# Designing an antibody Fv against a UTRA domain-containing protein

The target, a UTRA domain-containing protein from Propionibacteriales: MDSHVLEAGHAPTPFTAAEIRDATRVGKSITRRVESAGAEPFLLISTYVECDDAGATLERSRRSLDGAPLGEPQVLKATWLDLQRHASFAAADTTIEPVRIETAIGPLDCLRYTVRDGGTDEIFWFATSLPGMPIQQLTRTDGQIVESVLVVDYTT

The starting Fv, numbered sequentially along each chain: VH: EVQLQQSGPELVKPGASVKVSCKASGYTFIKATIYWVKQSHGKSLEWIGYIYRHTRKTSYNQKFKGKATLTVDKSSSTAFMHLNSLTSEDSAVYYCARMYFDWFSFEHYWGQGTSVTVSS VL: DIVLTQSPASLAVSLGQRATISCKASQSLLKNGINHLNWYQQKPGQPPKLLIYAASFRMSAIPARFSGSGSGTDFTLNIHPVQEEDAATYYCQQGLEPPYTFGGGTKLEIK

Predicted structure:
């Protein structure tokens, strides 16, 4: 759980499984605004409802921008290593740059991961002070943003 | 909405080959895993293998090693299964399925199936 | 290979009653706190549809009358109350290690 490199030929992950675990307690909740081309924006709320040494259980729900529920919650169970692995990408396709950005939850020092896949880039910002999920993500196809996922609330 | 569209039915002779396609109709997540499953008429499901789109890493059921070859074409968002040296035992419906889980997504989709009939 | 044994092979259940389907694995499917057992529904002429993953977690569009339970080697799918649209074949499947095997299926009929 202390290696940032999970597979040969992969770029290092921004956090180890242990770092994610140690930064995560039951009740941790992250709210994101999701915007996709041609769709109404919504809020995606991820709440950690169970945590133990092996992993976590997350509840994810969708709400309209004014907070009304959009369908039923989804429950997901993952090990801490599974959560680290989400950020494990082939090194040949990945550029990592330190950046400081302004966000809805304040200024944050981040590692920006740009992952190339044909004509599409997935761009992730991992705040170094907030081990876990990226605080910001953009999907860009042929120079156009087609999806954005931006943190708007972060409760530990 | 993502849909998986498979190629149409195949009627082929013993010893021939077929290539079944599985095309995603929307955005294809970089780290998607594409699974292939065989179902003979009136029988249960058999896992053939998977291909991890991101790295093209494959894993095969030993029963299908040498029979099936899995590939992806990222530019067309299409996964392929090539079946060689066909016999009547290869007659089945073949499904592709896609599974993807990360911080934002949990997706599990199946194609409509492709019937392969091997007749002498 | 991990063998999954389903029982019964078929059952007929009255509308509104409980259907109970068993799946037994030849070895434990529990690893790192996660039971790697899935339940699928398949209607004639359709692809399989995932109902339950990790033994007990319902997919978001699946009605609450479907529930999964069990751990290790013994797993159960319950459907209560059974509705006409639930007539289908149900498969368990293990996702622990390749080859990712399926059970033999259980055909549910509504009386």
């Amino acid at each position: 759980m202390d290696s940032h490199v999970l597979e040969a030929g992969h770029a290092p992950t921004p956090f180890t499984a242990a770092e994610i675990r140690d930064a995560t307690r039951v009740g941790k909740s992250i709210t994101r605004r999701v915007e996709s081309a041609g769709a109404e924006p919504f809020l995606l709320i991820s709440t950690y409802v169970e945590c133990d040494d092996a992993g976590a259980t997350l509840e994810r729900s969708r709400r309209s921008l004014d907070g009304a529920p959009l369908g039923e919650p989804q429950v997901l169970k993952a090990t801490w290593l599974d959560l680290q692995r989400h950020a494990s990408f082939a090194a040949a396709d990945t550029t990592i740059e330190p950046v400081r950005i302004e966000t809805a939850i304040g200024p944050l020092d981040c590692l920006r991961y740009t992952v190339r896949d044909g004509g599409t880039d997935e761009i992730f910002w991992f705040a170094t002070s907030l081990p876990g999920m990226p605080i910001q993500q953009l999907t860009r196809t042929d120079g156009q943003i087609v999806e954005s996922v931006l943190v708007v609330d972060y409760t530990t | 909405e993502v849909q998986l569209q498979q190629s149409g039915p195949e009627l082929v002779k013993p010893g021939a080959s077929v290539k079944v396609s599985c095309k995603a109709s929307g955005y294809t997540f970089i780290k998607a895993t594409i699974y292939w499953v065989k179902q003979s008429h009136g029988k249960s499901l058999e896992w053939i293998g998977y291909i991890y789109r991101h790295t093209r890493k494959t894993s095969y059921n030993q029963k299908f090693k040498g029979k099936a070859t899995l590939t992806v074409d990222k530019s067309s968002s299409t996964a392929f299964m090539h079946l060689n040296s066909l016999t009547s035992e290869d007659s089945a419906v073949y499904y592709c399925a896609r599974m993807y889980f990360d911080w934002f997504s949990f997706e599990h989709y199946w194609g409509q199936g492709t019937s392969v009939t091997v007749s002498s | 290979d991990i063998v999954l044994t389903q029982s019964p092979a078929s059952l007929a259940v009255s509308l509104g009653q409980r259907a109970t389907i068993s799946c037994k694995a030849s070895q434990s499917l529990l690893k790192n706190g996660i039971n790697h057992l899935n339940w699928y529904q398949q209607k004639p002429g359709q692809p399989p549809k995932l109902l339950i993953y990790a033994a007990s977690f319902r997919m978001s569009a699946i009605p609450a009358r479907f529930s999964g339970s069990g751990s290790g080697t013994d797993f159960t799918l319950n459907i209560h109350p059974v509705q006409e649209e639930d007539a289908a074949t149900y498969y368990c499947q293990q996702g622990l290690e390749p080859p990712y095997t399926f059970g033999g299926g259980t055909k549910l009929e509504i009386k």

Every structure and binding outcome here is predicted, and none is measured.

## Trial 1

What is your best estimate: does heavy-chain F101Y strengthen, weaken or preserve binding? It weakens it greatly, by this prediction, so the starting design remains our reference.

In CDR-H3, F101 rests against target L76, A78 and H86. With tyrosine, no reliable complex emerges. Perhaps the added hydroxyl finds no partner in this largely nonpolar spot.

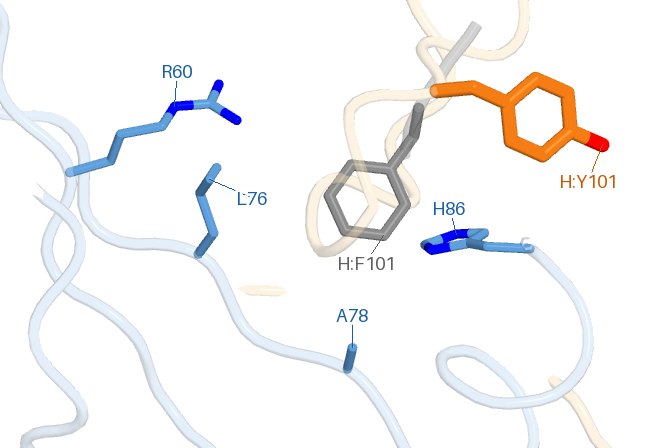
Heavy-chain F101Y beside target R60, L76, A78 and H86, with the old side chain gray, the new one orange and the target's residues blue. Dashes in these pictures mark polar contacts in a single prediction; the text counts only contacts that most of the models share.

## Trial 2

Should heavy-chain F101K with light-chain F57M bind worse than the reference? Yes, it is predicted to be worse.

The binder shifts its pose. K101 keeps target H86 but loses L76 and A78, while M57 in CDR-L2 leaves target V75 and K77 and only grazes D82. Either lost ring could be responsible.

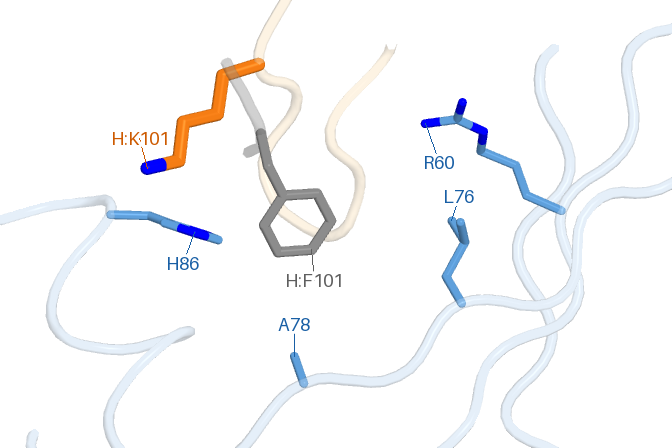
Heavy-chain F101K with target R60, L76, A78 and H86.

## Trial 3

Evaluate heavy-chain F104E: better, worse or equivalent? A far worse binder, as modelled.

F104, also in CDR-H3, lies against target L44, Q137 and V149, and its backbone hydrogen-bonds to R60. The glutamate variant has no dependable placement, plausibly because burying a carboxylate against leucine and valine is costly.

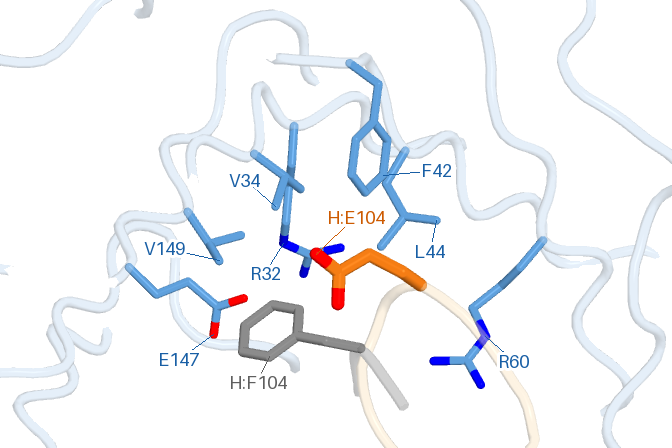
Heavy-chain F104E, laid onto the earlier pose, among target R32, L44, R60 and V149.

## Trial 4

Would you expect heavy-chain D102N/S105A/F106I to strengthen, weaken or preserve binding? It weakens it sharply, by this estimate.

Heavy-chain positions 102 and 105 keep their backbone hydrogen bonds to target R60, though N102 loses contact with H86. I106 still meets target Q74 and L76, adding a backbone bond to Q74. Such modest changes do not explain so large a drop.

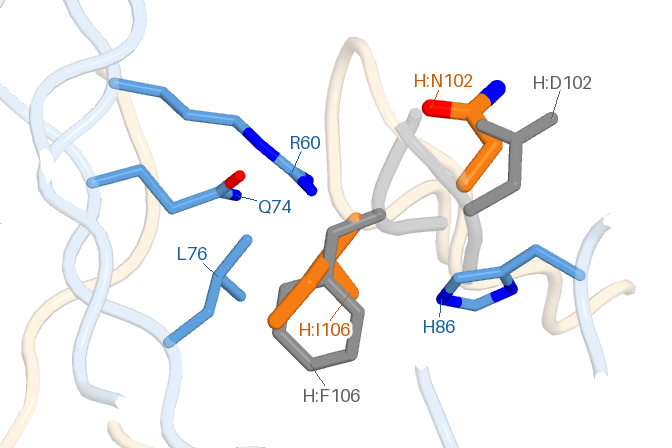
Heavy-chain F106I and D102N near target R60, Q74, L76 and H86.

## Trial 5

Is heavy-chain F101W/W103I with light-chain G33D likely to fall below the reference? Yes, far below in predicted binding.

No credible pose is found. W103 normally nestles among target H86, A87, F124, F126, M133 and P134, a broad surface that isoleucine probably cannot cover. That makes it a suspect, but the new bulk at heavy-chain 101 and charge at light-chain 33 may also matter.

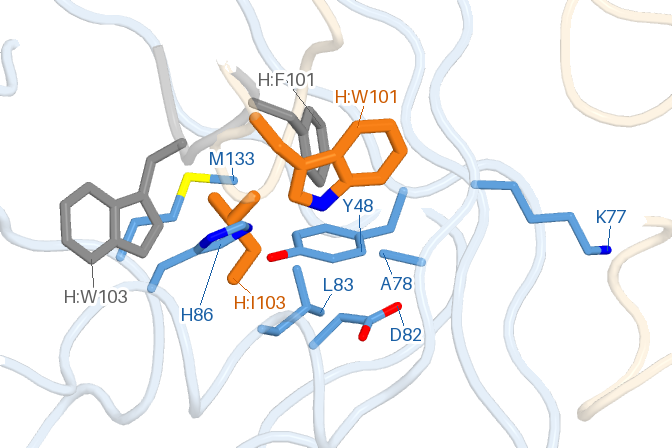
Heavy-chain W103I and F101W, laid onto the earlier pose, near target A78, L83, H86 and M133.

## Trial 6

How would you rate light-chain N32D/Y53E: better, worse or equivalent? Worse, according to the prediction.

Framework Y53 hydrogen-bonds to the backbone of target V75. In the variant's altered pose, E53 instead touches target T79 and sits near D82, where like charges may repel. D32 in CDR-L1 moves from the fringe of target A54 and T79 to S3. The two effects cannot be separated.

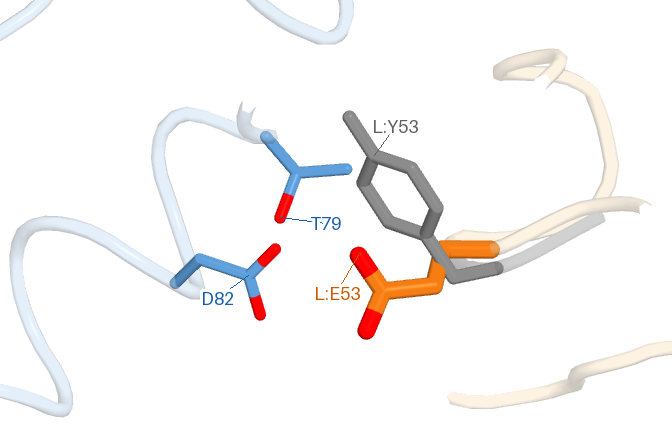
Light-chain Y53E by target T79 and D82, with the old binder laid onto the new pose.

## Trial 7

Does heavy-chain H54Q/F101W with light-chain G33N strengthen, weaken or preserve binding? It strengthens it, by this estimate, and becomes the reference.

W101 retains target L76, A78 and H86, reaches L83, and adds a backbone hydrogen bond to H86. Light-chain N33 hydrogen-bonds to target D52, where glycine only brushed K77. In CDR-H2, Q54 has looser contact with target F89 and A90 than histidine had. The larger ring and new polar bonds plausibly help, though no mutation is tested alone. Evidently tryptophan at 101 can be accommodated, despite trial 5.

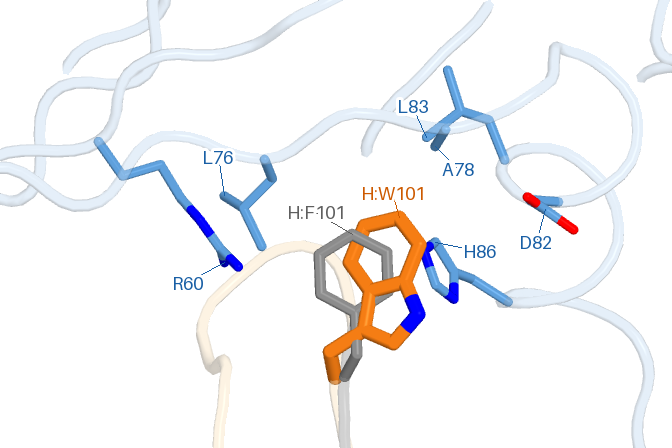
Heavy-chain F101W among target L76, A78, D82, L83 and H86.

## Trial 8

Should heavy-chain Y27A/Y52H with light-chain N32W bind worse than the reference? Yes, it is expected to be much worse.

Heavy-chain Y27 has no stable contact in this reference and Y52 merely skims target S88; neither replacement engages the target. Light-chain W32 loosens the contact with target T79. Elsewhere, heavy-chain I30 loses target V115, and hydrogen bonds vanish from heavy-chain K31 to target S88 and light-chain S60 to target Q74. The replaced residues may help hold the loops in place.

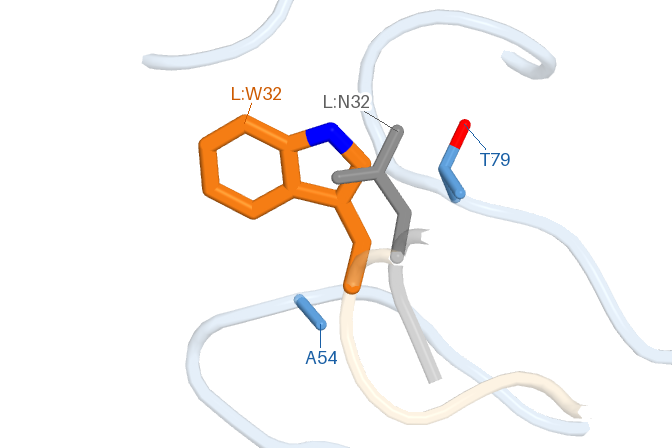
Light-chain N32W beside target A54 and T79.

## Trial 9

Evaluate heavy-chain F104V: better, worse or equivalent? A better binder, as computed, and our new reference.

Valine keeps target L44 and V149 and the backbone bond to R60, giving up the ring's contacts with R32, P134 and Q137. Heavy-chain W101 also loses target L83, and light-chain S60 loses Q74. These losses do not explain a gain, but alongside trial 3 the result suggests that nonpolar character matters more here than size.

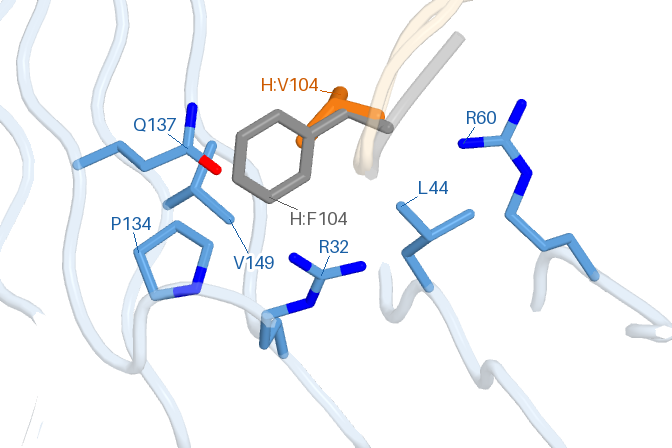
Heavy-chain F104V among target R32, L44, R60, P134, Q137 and V149.

## Trial 10

What would you estimate for heavy-chain K31W/V104D: stronger, weaker or unchanged binding? Far weaker, by this prediction.

The variant finds no convincing fit. In CDR-H1, K31 hydrogen-bonds to the backbone of target R85, H86 and S88 and leans on F89, a network tryptophan is unlikely to reproduce. D104 brings an acid to the nonpolar site, echoing trial 3. Either could suffice.

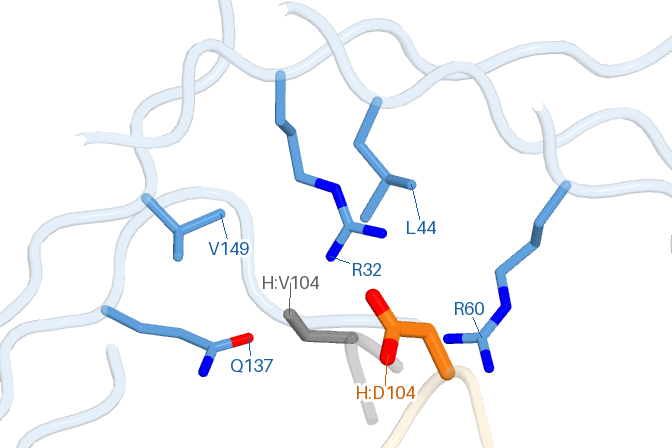
Heavy-chain V104D, laid onto the earlier pose, near target R32, L44, R60 and V149.

## Trial 11

Is heavy-chain K31E with light-chain I34M likely to trail the reference? Yes, by a wide predicted margin.

Again the placement is uncertain. Lysine can donate hydrogen bonds to backbone carbonyls at the end of the target helix around R85 and H86, whereas glutamate cannot. That is a plausible cause, although M34 also replaces an isoleucine resting on target K77 and A78.

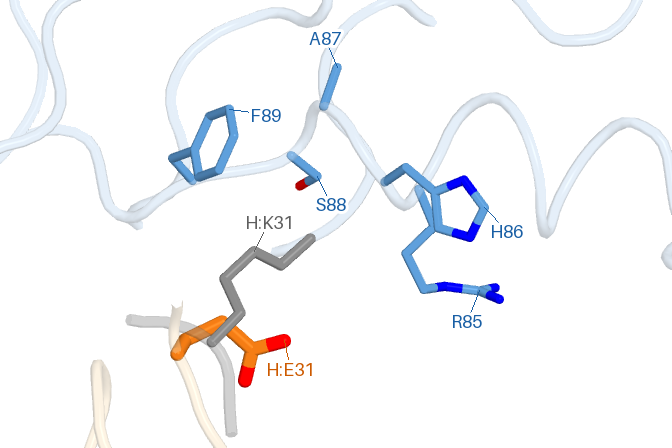
Heavy-chain K31E, laid onto the earlier pose, beside target R85, H86, S88 and F89.

## Trial 12

How does heavy-chain K57I with light-chain N33E compare: better, worse or equivalent? Far worse, as modelled.

I57 in CDR-H2 forfeits a salt bridge to target E7. Light-chain E33 replaces a hydrogen bond to target D52 with a nearby like charge. Heavy-chain K31 and Q54 also lose bonds to the backbone of target H86 and A90, respectively. Both mutations seem poorly matched to their acidic neighbours.

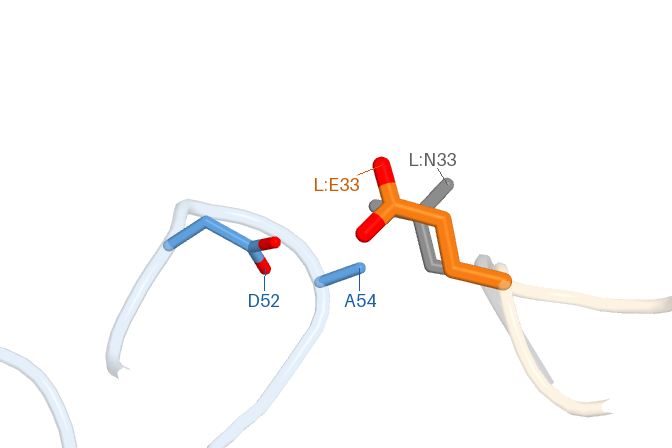
Light-chain N33E beside target D52 and A54.

## Trial 13

Will heavy-chain D102N/F106P with light-chain Y53T strengthen, weaken or preserve binding? It weakens it severely, by this estimate.

No trustworthy complex results. Heavy-chain F106 and light-chain Y53 both cover target L76 in the reference, and their replacements are smaller. Proline may also distort CDR-H3, where D102 bonds through its backbone to target R60. D102N features in a second large drop, but never alone.

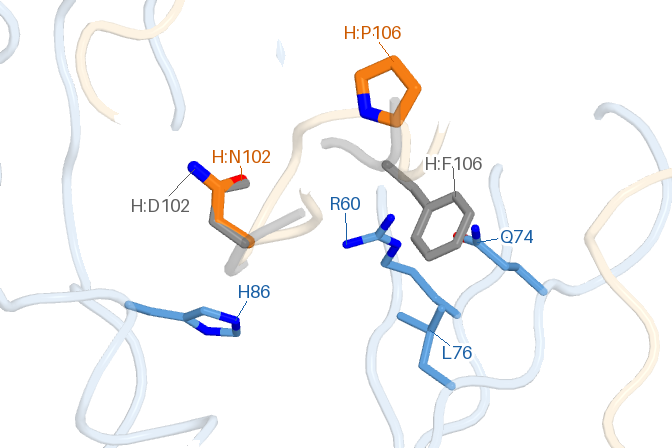
Heavy-chain D102N and F106P with target R60, Q74, L76 and H86.

## Trial 14

Should heavy-chain S105R with light-chain N32D bind worse than the reference? No, it is predicted to bind better, and both mutations are kept.

R105 trades serine's backbone bond to target R60 for a salt bridge with E147, while light-chain D32 eases away from target T79. Neighbours adjust: heavy-chain W101 exchanges target L76 for D82, heavy-chain F106 releases Q74, light-chain F57 gains L76, and light-chain Y53 moves its hydrogen bond from V75 to K77. The salt bridge is an attractive explanation, though S105R is not tested alone.

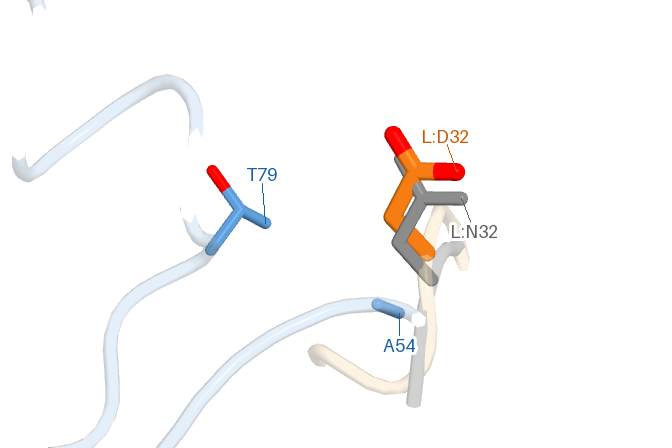
Light-chain N32D beside target A54 and T79.

## What this target wants from a binder

The best design carries heavy-chain H54Q/F101W/F104V/S105R and light-chain N32D/G33N. It has a confidently modelled interface and is predicted to bind far better than the start.

Its sequence: VH: EVQLQQSGPELVKPGASVKVSCKASGYTFIKATIYWVKQSHGKSLEWIGYIYRQTRKTSYNQKFKGKATLTVDKSSSTAFMHLNSLTSEDSAVYYCARMYWDWVRFEHYWGQGTSVTVSS VL: DIVLTQSPASLAVSLGQRATISCKASQSLLKDNINHLNWYQQKPGQPPKLLIYAASFRMSAIPARFSGSGSGTDFTLNIHPVQEEDAATYYCQQGLEPPYTFGGGTKLEIK

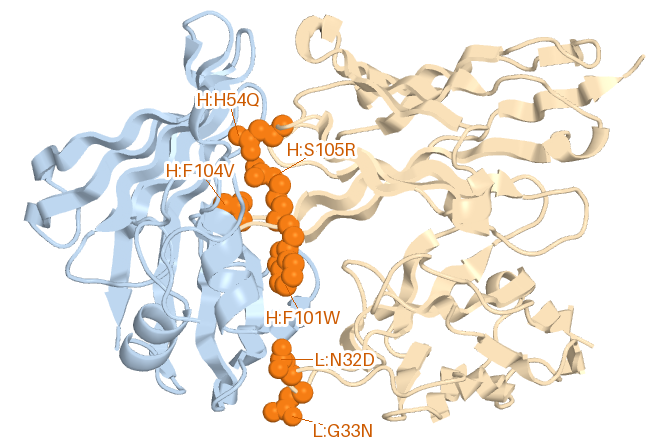
The whole final complex, with the target pale blue, the binder pale orange and side chains that differ from the start as orange spheres.

The predictions favor a largely hydrophobic CDR-H3: tryptophan at heavy-chain 101 against target A78 and H86, tryptophan at 103 against F124, F126 and M133, and a compact valine at 104 against L44 and V149. The backbone of heavy-chain 102 and 103 bonds to target R60. Heavy-chain F106 and light-chain I34, Y53 and F57 cover the target strand around L76 and K77.

Around this core, they favor complementary polar groups. Heavy-chain K31 meets the target backbone near H86, and light-chain N33 meets target D52. Heavy-chain R105 pairs with target E147, K57 with E7, and R53 and K74 with D117.

The clearest things to avoid are tyrosine at heavy-chain 101 and an acid at 104. Evidence from combined mutations also argues against replacing heavy-chain K31, shrinking the interface aromatics other than heavy-chain F104, or placing acids against target D52 and D82.